Biochemist: The target is a STAS domain-containing protein from Hymenobacteraceae.

Target sequence: MEGRYDKSVQATYLADHTPLVILQGSLDEAYAGTLLNVLHEATPWKSPFILVDFGKIIQVSPTGLRLLLPLISHLQAQKKNLVLFNLRKDIHEVVSSSGFDSLVVIKPTFQDALQYVQLPPKFA

Starting minibinder: MKKKVTKEEKAKNFIKMMFESIEEAKKEGKSKEEINEDLAAFINLAPKVLKGISKKKINNILEEGKPALEDDDLYKLFIKELKKEMQ

This is the structural model for those sequences.
């Protein structure tokens, strides 16, 4: 009953109010539903970006990725986007081969992602 | 040994994801309105994925990826709206 906070998705805010969402496990259909709820709650008025830590993701299914597209479209309509980072090499390949590297920002590390979100808004 | 995925292959994979989404929604019994919302996301995002691919190649990708039931109104609407967005 209280499984909606199952610790597979964690969310917090950085000092500049940028949301940081930390993932783990397999990004499949069931996980995507939980993730979407967290991402909707973490969409802040002030920050144009949501940081998403993929460091503990071990598998990504096409269905899991597909379920993120409405959220990505909604964010971009508000001039917002996701910044993914720490993707394991094989996970990055799956995400990129689906065309997501043209839809969201992908950075190698947390430091690179943090540096990106601190750029002037019109150059994002 | 990693394979590099070409822009054309990424476009094919993205379009396949859209066709699979339509088929899955039909199997789940979703209304036409619900399916149109999912399609709107694909249509809105497609130009970013398809950027730099010629219209001829995009048309080939759409013909190769469409399901065997090619006269579905939803597929016709998607193709029409996608081509409009790629103008």
């Amino acid at each position: 009953m209280e499984g909606r906070y199952d610790k597979s998705v964690q969310a917090t805010y950085l000092a500049d109010h940028t949301p940081l969402v930390i993932l783990q496990g397999s990004l499949d259909e069931a996980y995507a539903g939980t993730l979407l709820n967290v991402l909707h709650e973490a969409t802040p008025w002030k920050s144009p970006f949501i940081l998403v830590d993929f460091g503990k993701i071990i598998q990504v299914s096409p269905t899991g990725l597909r379920l993120l597209l409405p959220l990505i479209s909604h964010l971009q309509a508000q001039k917002k986007n996701l910044v993914l980072f720490n993707l394991r090499k094989d996970i990055h390949e799956v995400v990129s081969s689906s065309g997501f590297d043209s839809l969201v920002v992908i950075k190698p590390t947390f430091q690179d992602a943090l540096q990106y979100v601190q750029l002037p808004p019109k150059f994002a | 040994m990693k394979k590099k995925v070409t822009k054309e292959e990424k476009a094919k994979n993205f379009i396949k994801m859209m066709f699979e989404s339509i088929e899955e929604a039909k199997k789940e019994g979703k209304s036409k309105e619900e399916i149109n919302e999912d399609l709107a996301a694909f249509i809105n995002l497609a130009p970013k994925v398809l950027k730099g691919i010629s219209k001829k190649k995009i048309n080939n990708i759409l013909e190769e990826g469409k399901p065997a039931l090619e006269d579905d109104d939803l597929y016709k609407l998607f193709i029409k709206e996608l081509k409009k967005e790629m103008q």

All the structures and outcomes here are computational predictions, not measurements.

The first step changes the binder's Met17 to Ile and Ser21 to Gly, both in helix 1 against the target's Arg66, plus the noncontacting Leu39 to Met. Would that make the binder better?

Structural biologist: Probably, yes, so this becomes the working design. Ile17 keeps the Arg66 contact, while Gly21 only grazes it. The binder's Phe14 gains the target's Phe100 and Leu103, and Met18 reaches Arg66. Smaller side chains may let helix 1 settle closer.

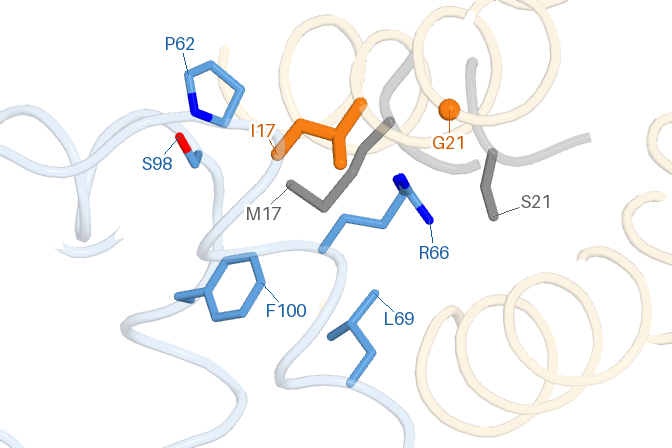
Met17 to Ile and Ser21 to Gly near target Pro62, Arg66 and Leu69, with old side chains gray, new ones orange and target residues blue. Dashes in these pictures mark polar contacts in a single prediction; the description keeps to bonds found in a majority of the models.

Biochemist: Next come Lys3 to His, Met18 to Gln, Glu28 to Asn and Leu45 to Met. Lys3 is free, Met18 touches the target's Arg66, Glu28 sits near its Glu29, and Leu45, in helix 2, meets its Leu69, Ile72, Ser73 and Leu103. I claim this binds better. Agree?

Structural biologist: Disagree; it's predicted to bind worse. Met45 trades Ile72 for Gln76, Gln18 nearly leaves Arg66, and the binder's Glu24 loses its salt bridge there. Flexible methionine may fit that greasy patch less snugly.

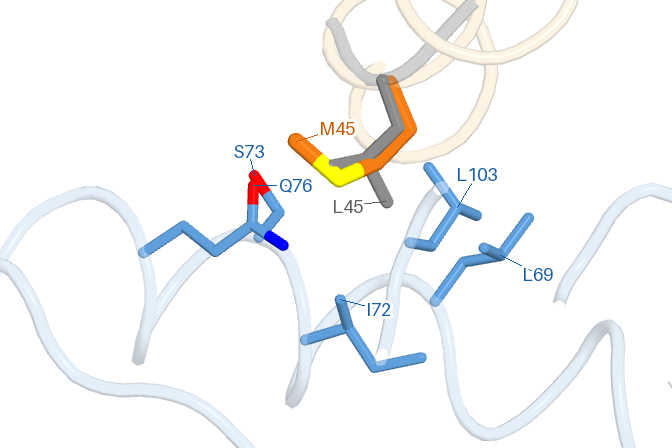
Leu45 to Met beside target Leu69, Ile72, Gln76 and Leu103.

Biochemist: Take Glu9 to Asp, Met18 to Arg and Ala41 to Val. Glu9 skims the target's Ser97, Met18 touches Arg66, and Ala41, in helix 2, meets Leu69 and Pro70. Is this variant worse?

Structural biologist: No, they're predicted to be comparable. Val41 keeps both partners. Arg18 loses contact and the binder's Asp38 loses its salt bridge to Arg66, suggesting neither interaction is essential.

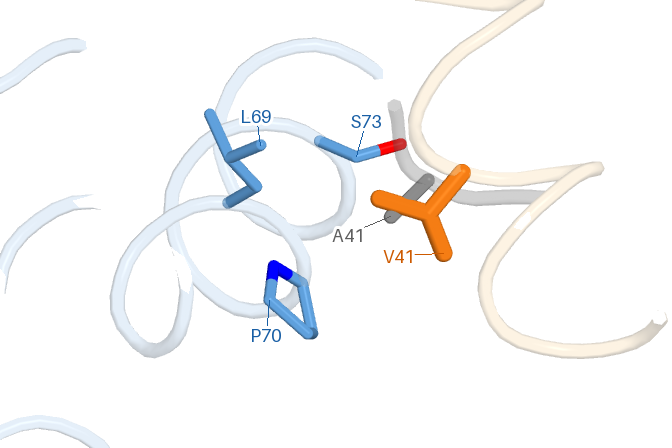
Ala41 to Val near target Leu69, Pro70 and Ser73.

Biochemist: Verdict on Val5 to Ser, Ile17 to Arg and Glu28 to Gln? They currently neighbor the target's Ser97, Arg66 and Glu29, respectively.

Structural biologist: Detrimental, in the prediction. Gln28 hydrogen-bonds to Glu29, but Ser5, in the opening loop, lets go, and Arg17 shifts to Pro62. A positive charge probably sits poorly beside the target's Arg66.

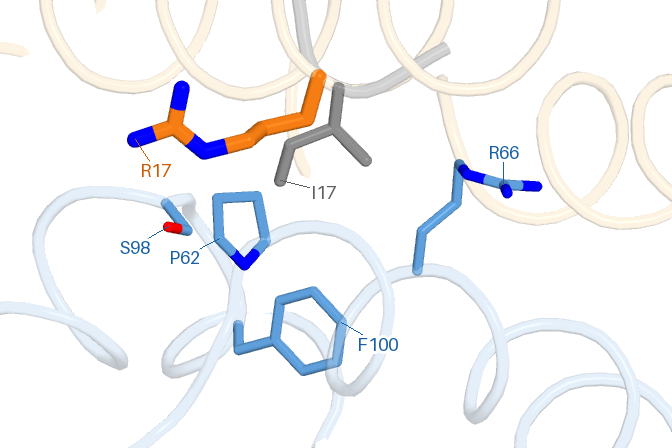
Ile17 to Arg near target Pro62, Arg66 and Phe100.

Biochemist: Say whether Met18 to Phe, Glu24 to Ala and Asp38 to Gly raise binding. All three old residues touch the target's Arg66, the acids through salt bridges, and Glu24 also hydrogen-bonds to Thr63.

Structural biologist: They don't; predicted binding drops. Ala24 and Gly38 touch nothing, and Phe18 hardly reaches Arg66. Stripping both polar partners from that arginine is a plausible cause.

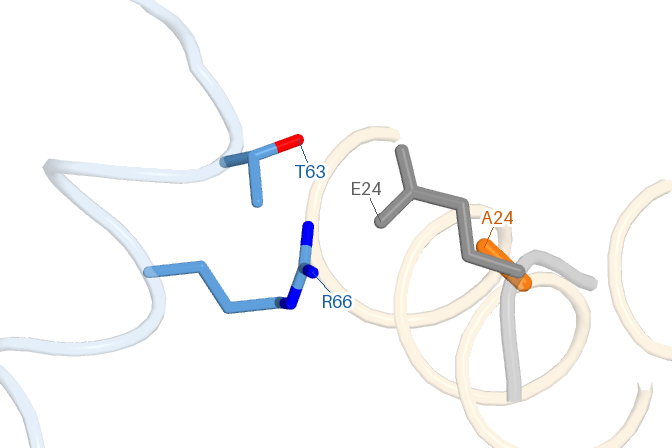
Glu24 to Ala near target Thr63 and Arg66.

Biochemist: I'm thinking about Lys3 to Arg, Glu20 to Asp and Glu28 to Arg. Lys3 is free, Glu20 brushes the target's Pro62, and Glu28 faces the like-charged Glu29. Worth it?

Structural biologist: Not for binding; no change is expected. Arg28 forms a salt bridge with Glu29, while the other two touch nothing. An exposed ion pair may gain little over staying hydrated.

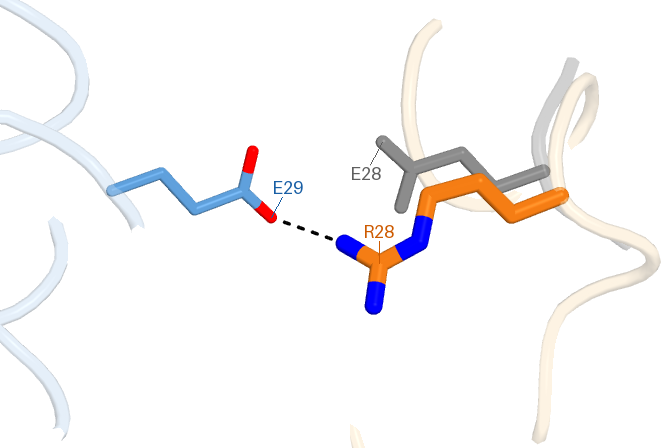
Glu28 to Arg beside target Glu29.

Biochemist: Would Asp38 to Phe, Ala41 to Asp and Leu45 to Ile help? Along helix 2, Asp38 pairs with the target's Arg66, Ala41 meets Leu69 and Pro70, and Leu45 covers the Leu69–Leu103 patch.

Structural biologist: Probably not; it looks worse. Phe38 lies against Arg66 and Leu69, Asp41 hydrogen-bonds to Ser73, and Ile45 keeps leucine's partners. The contacts don't clearly explain it, though a charge beside nonpolar Pro70 may be costly.

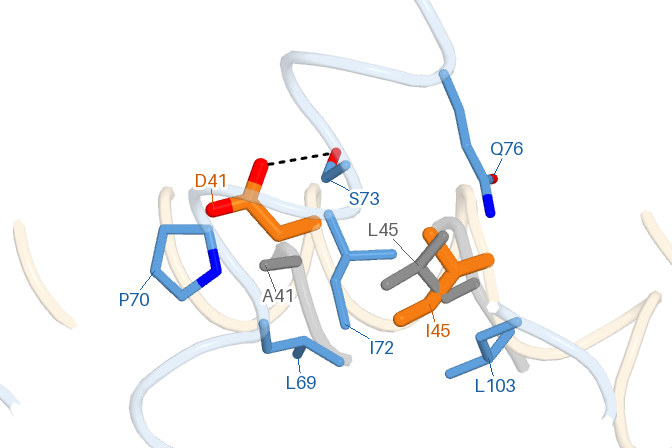
Leu45 to Ile and Ala41 to Asp near target Leu69, Pro70, Ser73 and Leu103.

Biochemist: Now Glu20 to Ala, Glu24 to Gln, Phe42 to Tyr and Ile79 to Val. Glu20 brushes the target's Pro62, Glu24 bonds to Thr63 and Arg66, Phe42 touches Leu69, and Ile79 is away in helix 4. Claim: this beats the working design.

Structural biologist: Agree, it's predicted to bind better, and all four changes carry forward. Tyr42 keeps Leu69 and adds packing and a hydrogen bond with Arg66. Gln24 also hydrogen-bonds to Arg66, and the binder's Lys10 to Ser96. Tyrosine plausibly serves both nonpolar and polar neighbors, though its share isn't isolated.

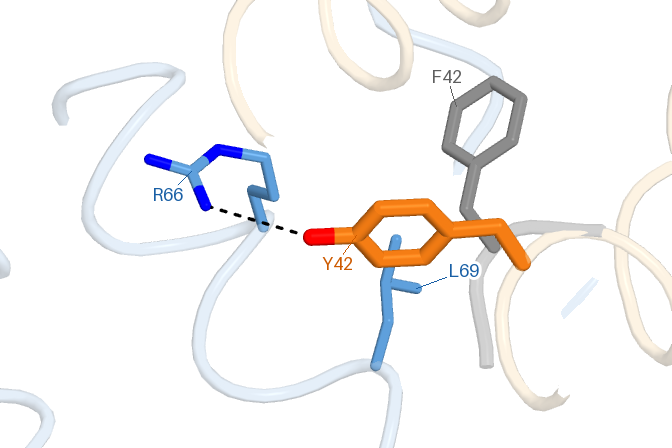
Phe42 to Tyr beside target Arg66 and Leu69.

Biochemist: Consider Gly21 to Met, Gln24 to Met, Ala41 to Arg and Asn44 to Val. Gly21 grazes the target's Arg66, Gln24 bonds to it, Ala41 touches Pro70, and Asn44 bonds to Ser73. Is this worse?

Structural biologist: Yes, far worse by prediction. Met21 reaches Arg66, Leu69 and Pro70, and Arg41 makes a backbone hydrogen bond with Ser73, but positions 24 and 44 lose their bonds. Bulk at 21 may wedge the proteins apart.

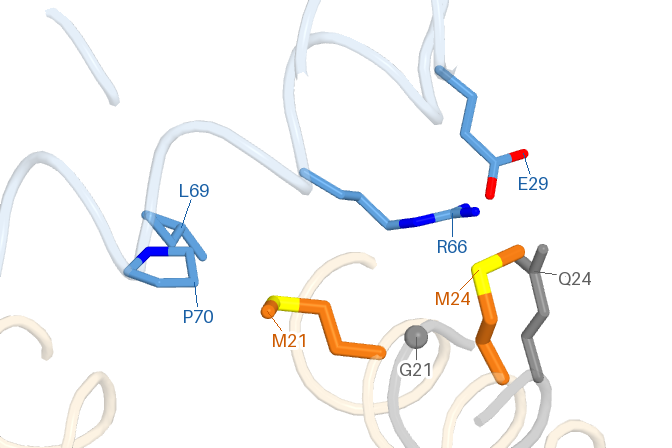
Gly21 to Met and Gln24 to Met near target Glu29, Arg66, Leu69 and Pro70.

Biochemist: Verdict on Val5 to Ala, Lys10 to Tyr and Leu45 to Ala? Val5 touches the target's Ser97, Lys10 in helix 1 bonds to Ser96 and Asp101, and Leu45 covers the nonpolar patch.

Structural biologist: Predicted to be strongly detrimental. No reliable binding arrangement emerges, so new contacts can't be assigned. Removing a salt bridge and a hydrophobic anchor together may be too much.

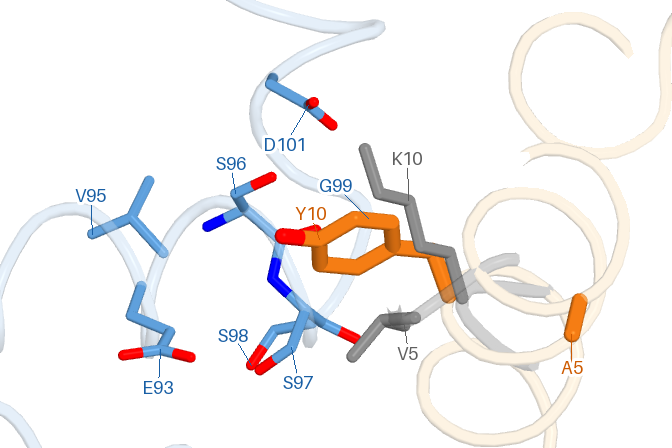
Lys10 to Tyr and Val5 to Ala, overlaid on the earlier design's pose, near target Ser96, Ser97 and Asp101.

Biochemist: Say whether Lys3 to Asn raises binding, along with Lys66 to Arg and Pro67 to Lys in the binder's helix 3. None holds a target contact.

Structural biologist: It doesn't; predicted binding is flat. The replacements also stay clear of the target, which probably explains it.

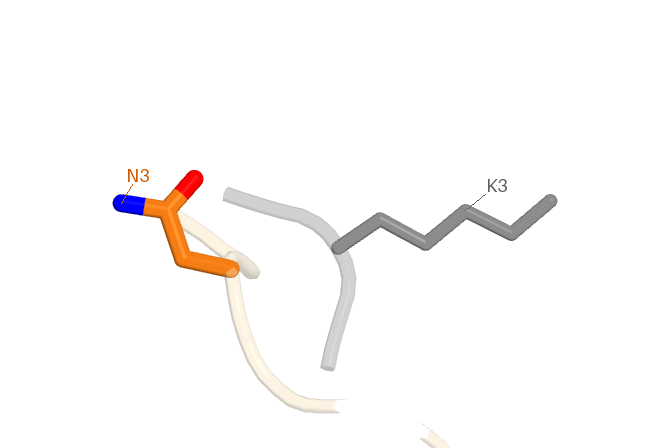
Lys3 to Asn, with no target residue close enough to draw.

Biochemist: How about Ile17 to Ser, Gln24 to Leu, Asp38 to Glu and Leu45 to Phe? Ile17 meets the target's Pro62, Arg66 and Ser98, Gln24 bonds to Arg66, Asp38 skims Pro70, and Leu45 covers its patch. Worth it?

Structural biologist: Probably not; binding is predicted to fall sharply. Phe45 adds Gln76, but Ser17, Leu24 and Glu38 make only glancing contacts. Serine seems too small to replace isoleucine, and leucine's side chain cannot hydrogen-bond.

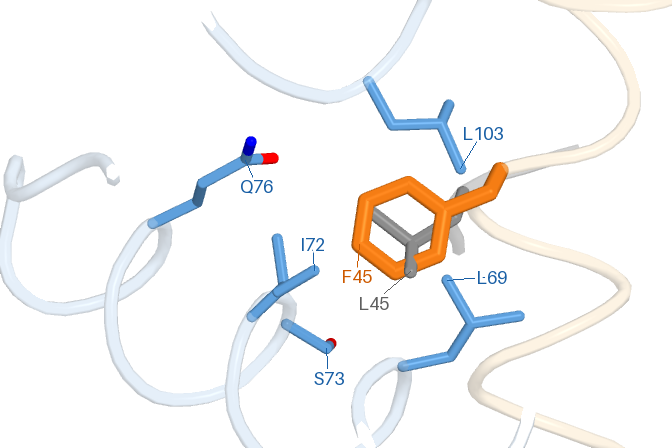
Leu45 to Phe near target Leu69, Ile72, Gln76 and Leu103.

Biochemist: Would Met18 to Ala, Ser54 to Thr and Glu85 to Lys improve things? Only Met18 touches the target, now at Leu69.

Structural biologist: Probably not; it looks unchanged. Ala18 loses contact, and the binder's Phe14 and Asn44 release Phe100 and Ser73. Those interactions seem individually dispensable.

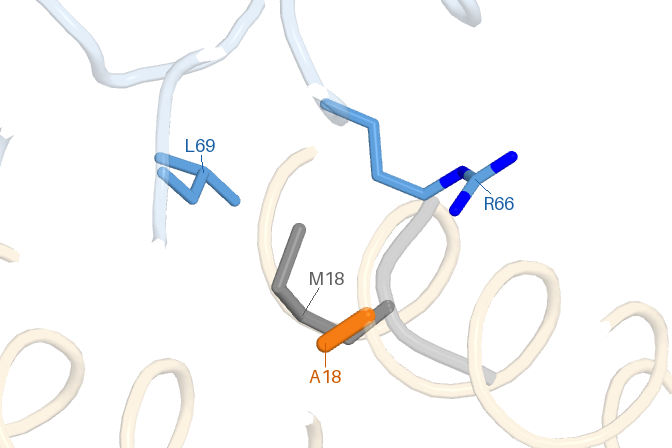
Met18 to Ala near target Arg66 and Leu69.

Biochemist: Try Ile17 to Val, Gln24 to His and Lys48 to Arg. Ile17 spans the target's Pro62, Arg66 and Ser98, Gln24 bonds to Arg66, and Lys48 in helix 2 bonds to Gln76 and touches Leu103. I claim it's better.

Structural biologist: Disagree; predicted binding is weaker. Val17 loses Ser98, and His24 and Arg48 lose their hydrogen bonds. Even similar side chains may lack the necessary reach or geometry.

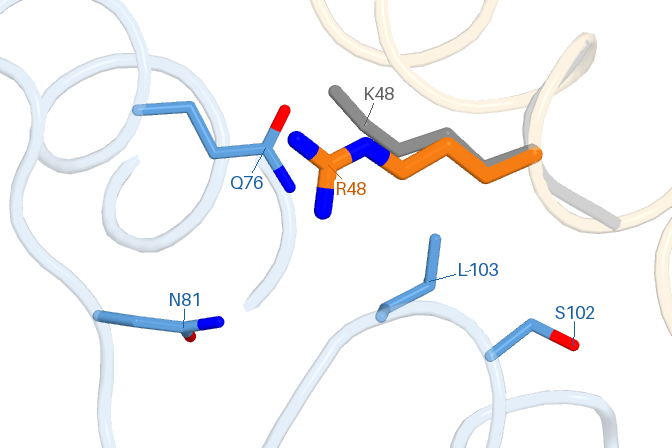
Lys48 to Arg near target Gln76, Ser102 and Leu103.

Biochemist: Then Gln24 to Met, Tyr42 to Trp, Leu45 to Ile and Lys48 to Arg. Gln24 and Tyr42 bond to the target's Arg66, Leu45 covers the patch including Ile72, and Lys48 bonds to Gln76. Worse?

Structural biologist: Yes, it's modelled as worse. Met24 moves to Thr63, Trp42 and Arg48 stay in contact without hydrogen bonding, and Ile45 misses Ile72. Packing alone apparently can't replace those bonds.

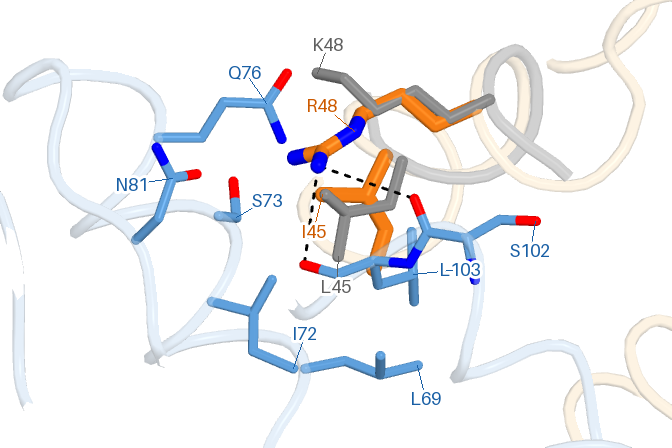
Leu45 to Ile and Lys48 to Arg near target Leu69, Ile72, Gln76 and Leu103.

Biochemist: Verdict on Gly21 to Asp, Asn36 to Lys and Asn44 to Asp? Gly21 grazes the target's Arg66, Asn36 is free, and Asn44 bonds to Ser73.

Structural biologist: Strongly detrimental, as computed. Asp21 forms a salt bridge with Arg66, but Asp44 loses Ser73, the binder's Ile17 loses Pro62 and Ser98, and Ala41 loses Pro70. Again, filling position 21 may prevent a close approach.

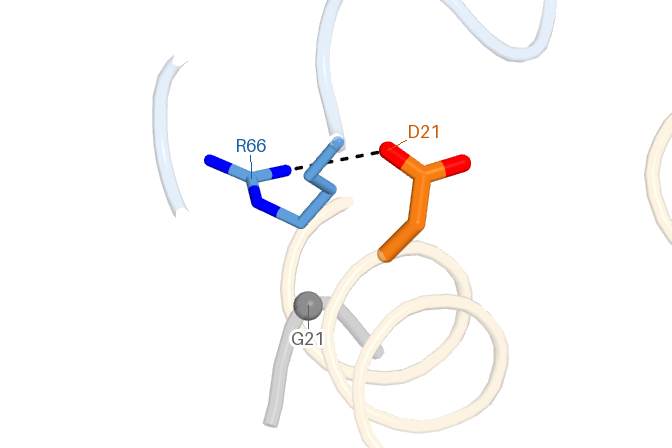
Gly21 to Asp beside target Arg66.

Biochemist: Which design comes out best?

Structural biologist: The one combining the first and eighth steps: Ile17, Ala20, Gly21, Gln24, Met39, Tyr42 and Val79. It's predicted to bind far better than the start, with a confidently modelled interface.

Final sequence: MKKKVTKEEKAKNFIKIMFAGIEQAKKEGKSKEEINEDMAAYINLAPKVLKGISKKKINNILEEGKPALEDDDLYKLFVKELKKEMQ

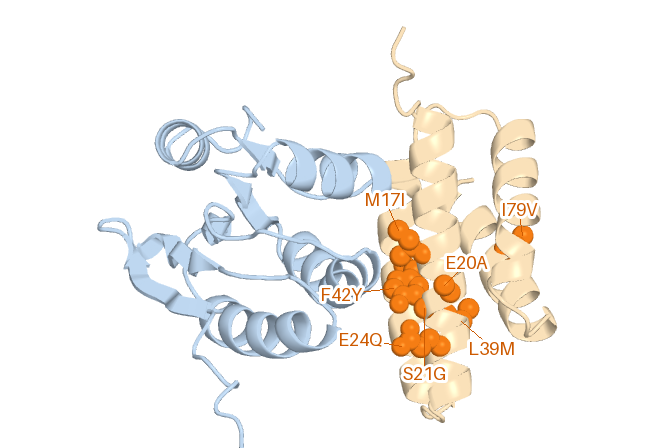
The final complex, with target pale blue, binder pale orange and side chains that differ from the start as orange spheres.

Biochemist: What does this target want from a binder?

Structural biologist: The predictions favor nonpolar side chains over its Leu69, Ile72, Phe100 and Leu103, supplied by the binder's Phe14, Leu45 and Val49, with Ile17 against Pro62 and Arg66. They favor hydrogen-bonding partners for Arg66, namely Gln24 and Tyr42, with glycine leaving room at 21. At the edges, the binder's Lys10 pairs with Asp101, Asn13 with the Ser97 backbone, Asn44 with Ser73 and Lys48 with Gln76.

They disfavor bulk at 21, swapping Ile17 or Leu45, and nonpolar residues at 24, while new salt bridges at 21 and 28 bring no net predicted gain. Because the changes come in groups, each single-position preference remains an inference.